# Tuning a nanobody against a UPF0102 protein

The target is the UPF0102 protein UZ11_BCD004000653 from Bacteroidota, possibly a single domain of it: MKSNRLIGEKGESIACQYLIEHGYTLLERNWTVGHKEIDIICKDDDLYVFVEVKTRKVLKQGLPEESISEQKIKSVTDAALIFLEDKKYKDIRFDVISIILKNESQFELLHIKDAFY

The starting binder is a 125-residue nanobody: QVQLQESGGGLVQAGGSLRLSCAASGGTFDLNVTGWFRQAPGKEREFVAASLLYFNFAYYADSVRGRFTISRDNAKNTVYLEMNSLKPEDTAVYYCAATDQPNVSLLDPDSYSFWGQGTQVTVSS

The two are predicted to dock like this:
């Protein structure tokens, strides 16, 4: 069943558009190094921001809970350091964007800045 | 106007447990983030834990990680802080805080729009 991949791709598109509208410069989407992936890499002015996108669809029985494992946190942080190896930076930030798809055209978005370290 | 009411504070011996409650009332919208801060005498208010409305990710200050658990009952508009293995250093006024903003810096008190009046927790040795 391919619905989870399509839901995730829709959520990532919504997140990218949100970031552009709020003044972020998008650098990478679905950036991969080894077995690690970062959903979105962007900049808020000179600040590198690494974004995990969590997308859920409203179900008849309610909204399922969402989590981020310690293993995922380590994977994203390790990947971010690799991405930054050839770049000059002072500070970085890890964010979560949570997207809830209500129907074909409606969603809710919550942007959590500094969501993990 | 959203109002937050803490309850469950009190005096407990070191190693003991307490459960704090934060009930939200007076509003018609979902609180995107609800969390707990604490303030000991002579110190600045510091972050303890936060829970997100539709996301079971919980964030904890290092000093309480593994001992405190935040949980949420959306049907009751209530957030709980279950505090185990309490230490005298946990003695403080505990404040419930919340925001309905679409973006938030979890550790920053200025990101939170609504605050309770606080409940005292005292941990004796």
């Amino acid at each position: 069943m391919k619905s989870n991949r399509l839901i995730g791709e829709k959520g990532e598109s919504i997140a990218c558009q949100y970031l552009i509208e709020h003044g972020y410069t998008l650098l990478e989407r679905n950036w991969t190094v080894g077995h690690k992936e970062i959903d979105i890499i962007c900049k808020d002015d000179d600040l590198y921001v690494f974004v995990e996108v969590k997308t859920r669809k409203v179900l008849k029985q309610g909204l399922p809970e969402e989590s981020i494992s310690e293993q995922k946190i380590k994977s994203v942080t390790d990947a971010a350091l690799i991405f930054l190896e050839d770049k000059k930076y002072k500070d970085i930030r890890f964010d979560v964007i949570s997207i809830i798809l209500k129907n074909e055209s409606q969603f809710e978005l919550l942007h959590i800045k500094d969501a993990f370290y | 106007q959203v109002q937050l009411q803490e309850s469950g504070g009190g005096l407990v011996q070191a190693g003991g447990s307490l459960r704090l409650s934060c009930a939200a009332s007076g509003g018609t919208f979902d609180l995107n983030v609800t969390g707990w801060f604490r303030q000991a005498p002579g110190k600045e208010r510091e972050f303890v834990a936060a829970s997100l409305l539709y996301f079971n990710f919980a964030y904890y200050a290092d000093s309480v990680r593994g001992r405190f658990t935040i949980s949420r009952d959306n049907a009751k508009n209530t957030v709980y802080l279950e505090m185990n293995s309490l230490k005298p250093e946990d003695t403080a006024v505990y404040y419930c805080a919340a925001t309905d903003q679409p973006n938030v810096s979890l550790l920053d008190p200025d990101s939170y729009s609504f605050w309770g009046q606080g409940t005292q927790v005292t941990v004796s040795s």

The site centres on the target's strands. From the binder's CDR3, P102 and V104 form backbone hydrogen bonds along the strand carrying target H111 and K113, while L106 rests on target I112. In CDR2, binder L52 lies against target L110 and I112, Y54 against I100, and Y59 against A115, and binder N56 hydrogen-bonds to target E65. Numbering runs sequentially along each chain and follows no antibody scheme.

All structures and effects described here are computed predictions rather than measurements. Each round makes changes to the baseline, the best design so far.

## CDR1 and the CDR2 loop

Is V33T predicted to be an upgrade? No, it is a downgrade. Binder V33, in CDR1, has no steady contact with the target, yet with threonine there the complex has no reliable pose. Lost contacts cannot explain this. Threonine has valine's shape with a hydroxyl replacing a methyl, so the position may need to be nonpolar.

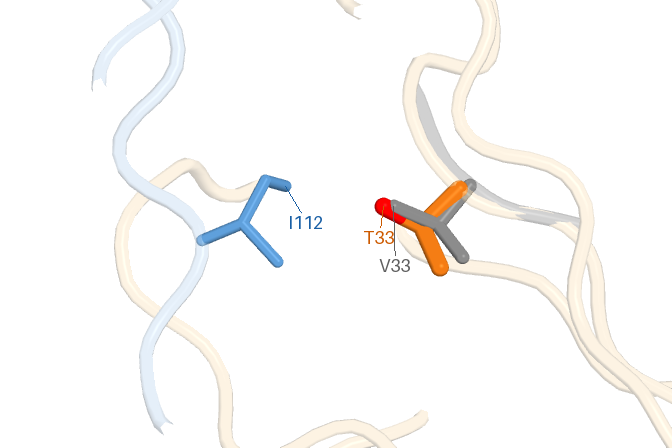
V33T laid onto the baseline pose near target I112, with the old side chain gray, the new one orange and target residues blue. Dashes in these pictures mark polar contacts in a single prediction; the discussion ignores those that don't recur across predictions.

With F55W+N56R, does the binder become less sticky in the prediction? No, it is about equally sticky. Binder F55 only grazes target R56 and S98, whereas tryptophan spreads over K54, R56, E66, S98 and I100 and hydrogen-bonds to S98. The binder's new R56 trades a hydrogen bond with target E65 for a salt bridge. The added contacts bring no net gain, and the baseline stays.

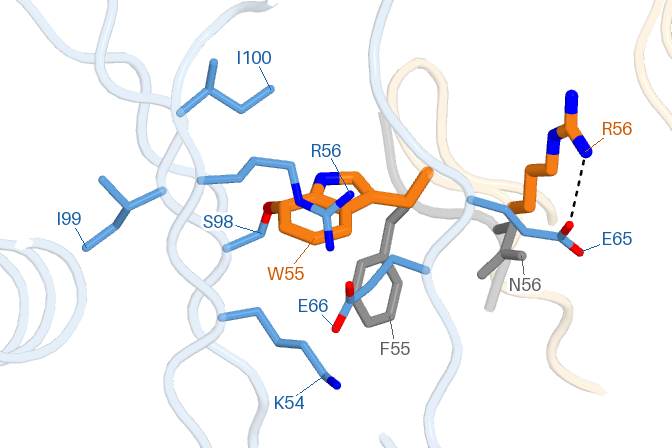
F55W+N56R among target K54, R56, E65, E66, S98 and I100.

Would you call Y54R+N56D beneficial, detrimental or neutral? It is predicted to be neutral. Binder position 54 gives up packing on target I100 for a salt bridge with E108, and binder F55 settles against target I99, E108 and L109. Binder D56 loses the hydrogen bond to target E65, as might be expected between two acids. Gains and losses may cancel, and neither change is kept.

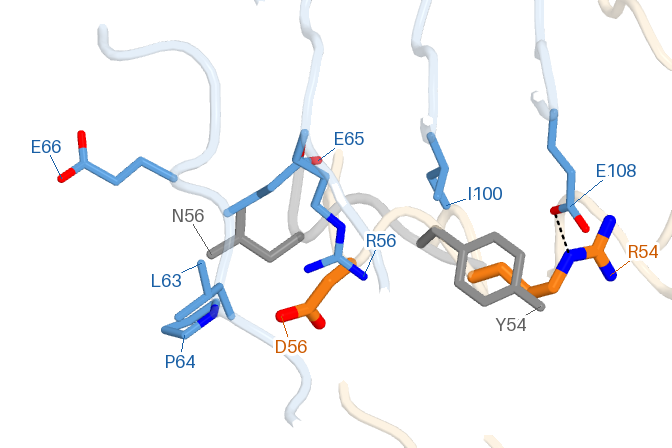
Y54R+N56D with target P64, E65, I100 and E108.

## The strand pairing and the surrounding loops

Should P102A+V104S go into affinity maturation? No, the pair is predicted to undermine binding. Both CDR3 residues make backbone hydrogen bonds to target H111, and V104 also bonds to K113. The variant has no dependable pose. Proline restrains a loop and valine favors an extended strand, so the replacements may loosen this pairing, though their effects cannot be separated.

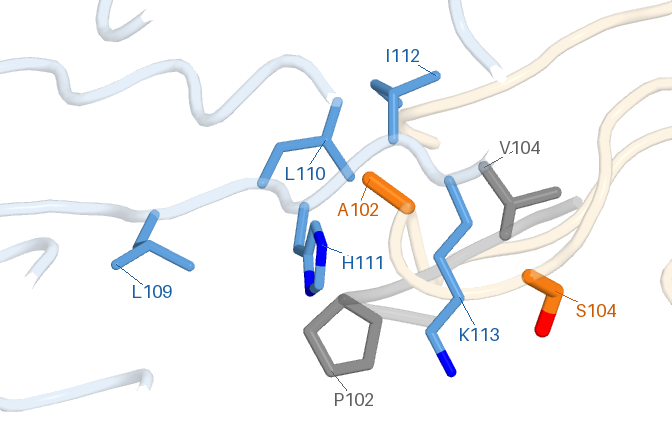
P102A+V104S laid onto the baseline pose beside target H111, I112 and K113.

How would F55P change the interaction? It is expected to weaken it. Although binder F55 only brushes target R56 and S98, proline leaves the binding arrangement uncertain. Proline removes both the aromatic ring and the backbone NH, and it may force CDR2 into an unsuitable shape.

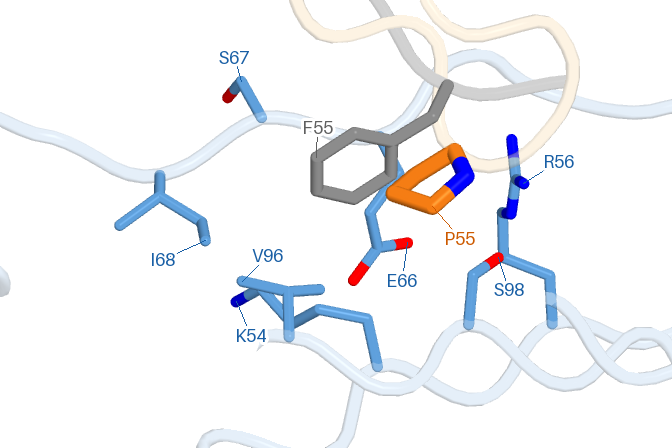
F55P laid onto the baseline pose near target K54, R56, E66 and S98.

Is V33S+Y59F an upgrade? No, the prediction is a downgrade, with no trustworthy pose. Binder Y59, which rests on target A115, loses its hydroxyl, while position 33 becomes smaller and polar. Since threonine alone at 33 already scores a loss, serine is a plausible cause, but Y59F may contribute.

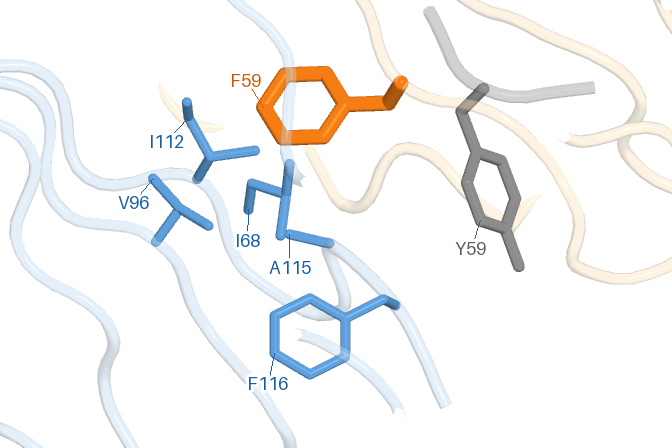
Y59F near target I68, V96, I112, A115 and F116.

Does Q101I make the binder less sticky? Yes, it is predicted to be less sticky. Binder Q101 makes only glancing contact with target L110, and the isoleucine variant finds no clear placement. So faint a contact does not explain the result. A branched, nonpolar residue here might disturb the CDR3 segment that leads into the strand pairing.

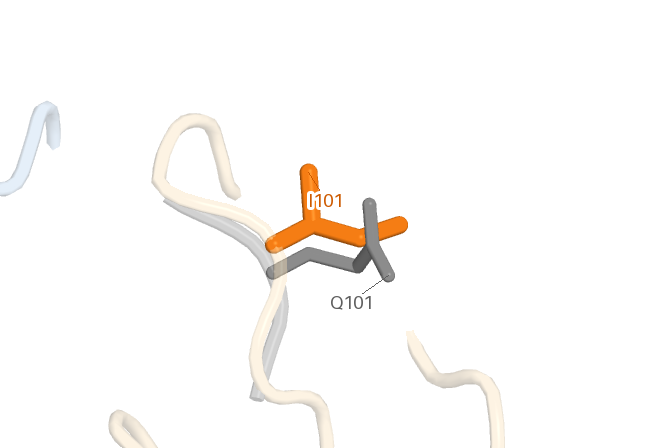
Q101I, with no target residue close enough to be drawn.

Is Y54A beneficial, detrimental or neutral? It is computed to be detrimental. Binder Y54 lies on target I100, and cutting it back to a methyl leaves no reliable pose. Arginine was tolerated here alongside N56D, which suggests that reach matters more than the ring itself.

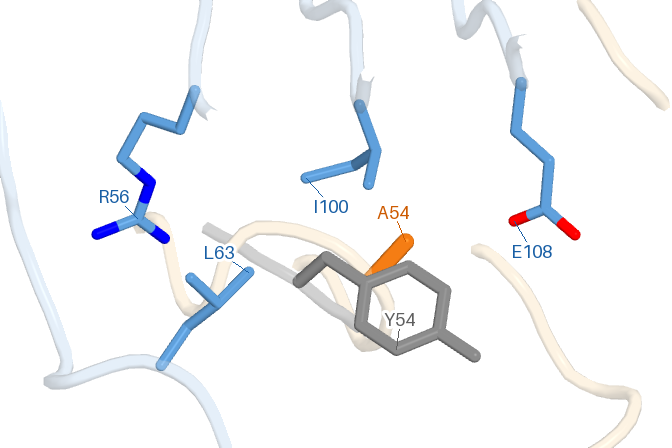
Y54A near target R56, L63, I100 and E108.

## Charges and rings around the sheet

Should F57Y+P102R go into affinity maturation? Yes, the pair is predicted to boost binding. Binder R102 keeps the backbone hydrogen bond to target H111 and adds a salt bridge with E108. Binder position 57 moves from a faint contact with target E66 to an equally faint one with I68, and binder L107 comes to rest on target D114. The charge pair is the most visible gain, although neither change is tested alone. Both enter the baseline.

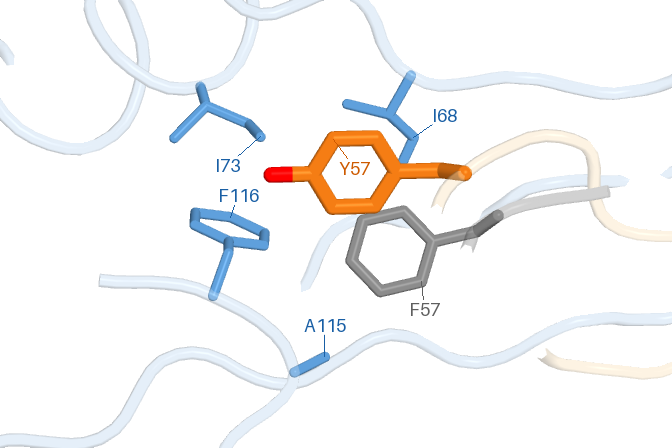
F57Y near target I68, I73, A115 and F116.

How would Y57W+L106A change the interaction? It would weaken it, by prediction. Binder W57 covers target S67, I68, V96 and F116, far more than tyrosine does. In CDR3, binder A106 retains the backbone bond to target K113 but loses leucine's packing on I112. That lost nonpolar contact may outweigh the new ones, or tryptophan may fit less well than it appears to.

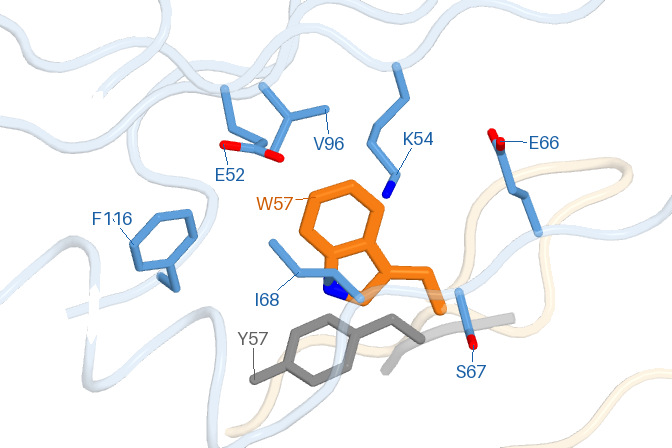
Y57W among target S67, I68, V96 and F116.

Is N32Y+Y59W an upgrade? No, it is more of a predicted sidegrade. In CDR1, binder Y32 turns a slight touch on target L110 into packing. Binder W59 stays on target A115, hydrogen-bonds to its backbone and also reaches I112. The larger rings appear to fit, but the contacts do not explain why they bring no benefit. The baseline is unchanged.

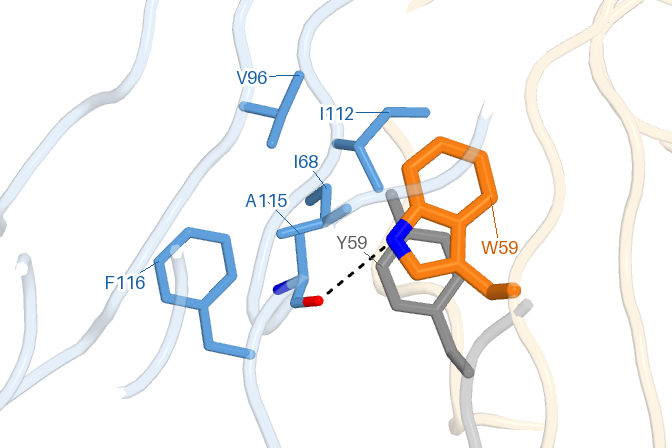
Y59W beside target V96, I112, A115 and F116.

With L53P+N103E, does the binder become less sticky? No, it is predicted to become stickier. Binder L53 has no steady contact, whereas P53 sits against target L110. Binder N103 hydrogen-bonds to target Y18 and K113, and glutamate instead lies along H111 and K113, forming a salt bridge with the lysine. Elsewhere, binder Y54 gains packing on target L59 and I100, while binder R102 loses its bridge to E108 and L106 its backbone bond to K113. The new charge pair, a stiffer CDR2 or both may be responsible. Both changes join the baseline.

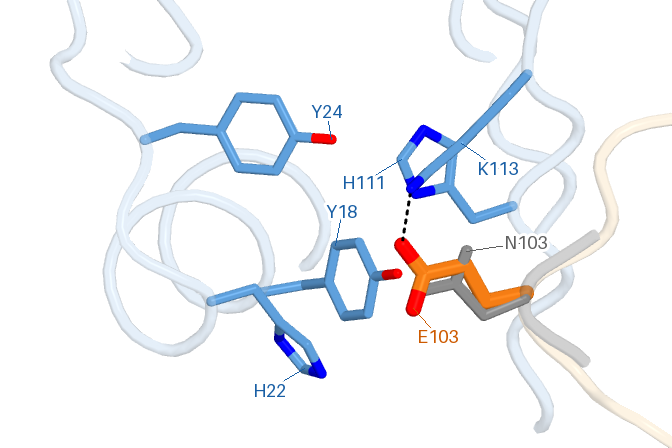
N103E with target Y18, H111 and K113.

## The nonpolar patch and its edges

Is R102M+V104L beneficial, detrimental or neutral? The prediction is detrimental. Both binder positions keep their backbone bonds to the target strand, and L104 still meets target I112. However, binder V33 and P53 lose contact with target L110, and Y54 leaves I100, although F55 gains L110. Methionine gives up the positive charge near target E108, and the larger leucine may unsettle nearby packing. Either could account for the loss.

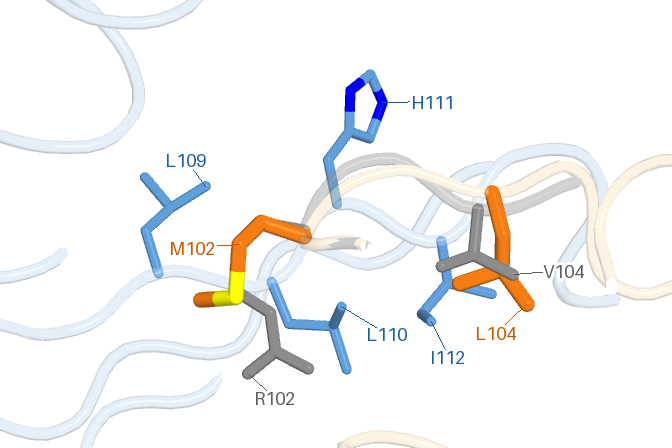
R102M+V104L along target L109, L110, H111 and I112.

Should L52A go into affinity maturation? Yes, it is predicted to boost binding by a large margin. Binder L52 lies against target L110 and I112, while alanine just skims E65 and L110. The gain appears elsewhere in CDR2, where binder F55 leaves target R56 and settles on E108, L109 and L110, as binder P53 loses contact with L110. Leucine probably took up room that the loop needs to seat itself well. This single change is carried into the baseline.

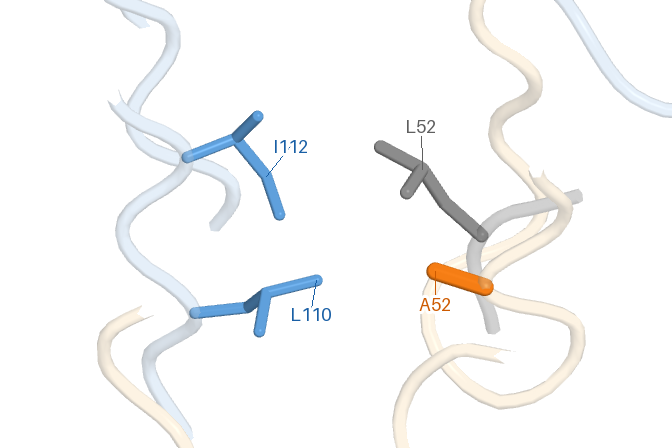
L52A facing target L110 and I112.

How would F55L+L107K change the interaction? It is expected to weaken it. Binder F55 now spans target S98, I100, E108, L109 and L110, but leucine meets only K54 and S98. Binder K107 replaces packing on target D114 with a salt bridge. The pose shifts, and binder S51 loses its hydrogen bond to target E65. Losing the broad ring seems the likelier cause, though the two changes are not separated.

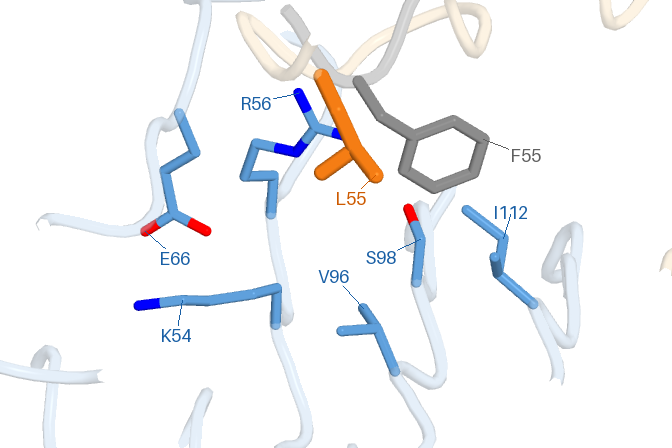
F55L, with the old binder laid onto the new pose, near target K54, R56, V96 and S98.

Is Y54V+V104I an upgrade? No, it is a large predicted downgrade. Binder Y54 rests on target E108, whereas valine hardly reaches L59, I100 or E108. Binder I104 preserves valine's backbone bonds and its contact with target I112. Farther away, the binder's framework residues D62 and R65 lose target Y117 and I73, and binder L106 leaves target D114, suggesting a disturbance across the interface.

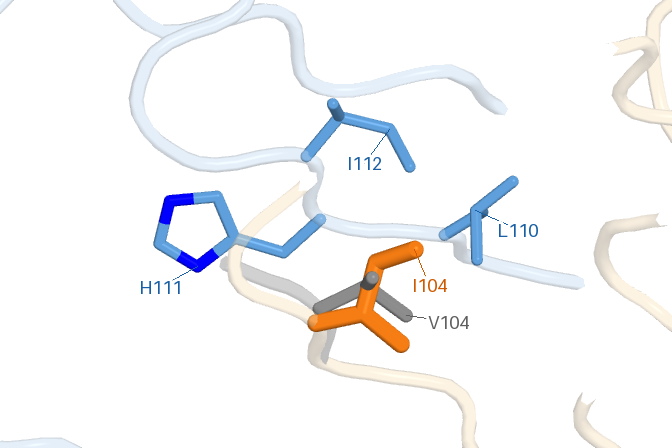
V104I beside target L110, H111 and I112.

Does Y54V+S105T make the binder less sticky? Yes, it is predicted to be far less sticky. Binder T105 presses on target K113, which serine only grazes, but V54 loses the packing on target E108 and scarcely meets I100. Binder R65 and L106 again lose target I73 and D114. Two large losses sharing Y54V point toward the shortened side chain, in keeping with Y54A, although valine is never tested alone.

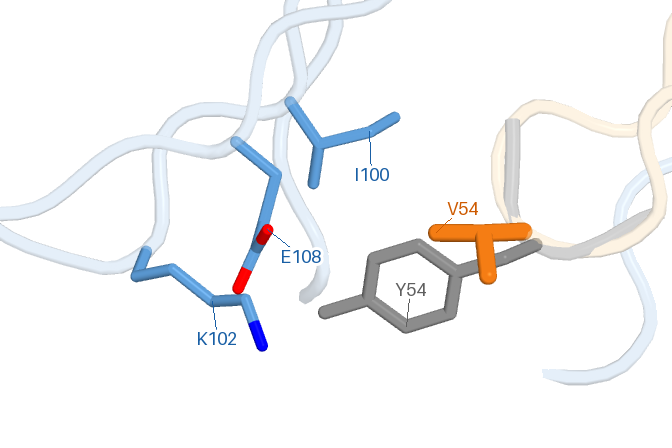
Y54V near target I100, K102 and E108.

## What this target wants

The best design carries L52A+L53P+F57Y+P102R+N103E. It has a confidently modelled interface and is predicted to bind far better than the starting nanobody: QVQLQESGGGLVQAGGSLRLSCAASGGTFDLNVTGWFRQAPGKEREFVAASAPYFNYAYYADSVRGRFTISRDNAKNTVYLEMNSLKPEDTAVYYCAATDQREVSLLDPDSYSFWGQGTQVTVSS

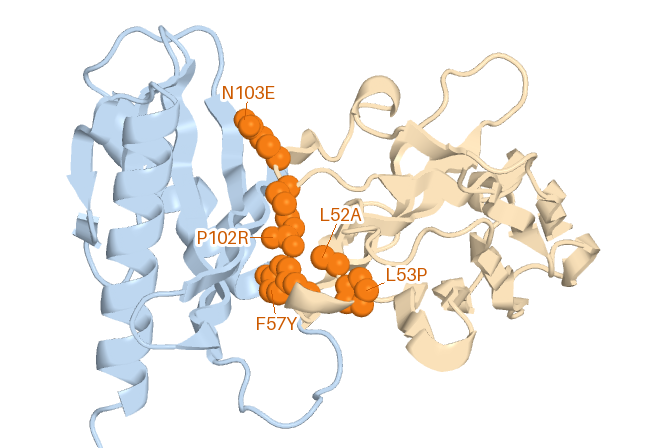
The whole final complex, with the target pale blue, the binder pale orange and side chains that differ from the start shown as orange spheres.

The predictions favor a CDR3 that pairs with the target strand at H111 and K113 through the backbones of binder R102, V104 and L106. Valine at 104 and leucine at 106 also cover target I112. Complementary charges flank this pairing in the final model, with binder R102 bridging to target E108 and binder E103 to target K113, though each arrived with a second change.

In CDR2, the predictions favor a small residue at binder position 52, the clearest gain from a single change. Position 54 appears to need a long side chain, and position 55 an aromatic ring that can spread across target S98, I100 and L110. Binder N56 and A58 make backbone bonds to target E66, Y57 hydrogen-bonds to the backbone of target I68, and Y59 covers target V96, I112 and A115. In CDR1, a nonpolar V33 rests on target L110.

The predictions argue against small polar residues at binder position 33, short ones at 54, proline at 55 and isoleucine at 101. Every variant that replaces V104 or L106 also fares worse, always with another change present. Extra bulk deserves caution, since the variants with tryptophan at 55, 57 or 59 all add contacts without improving predicted binding.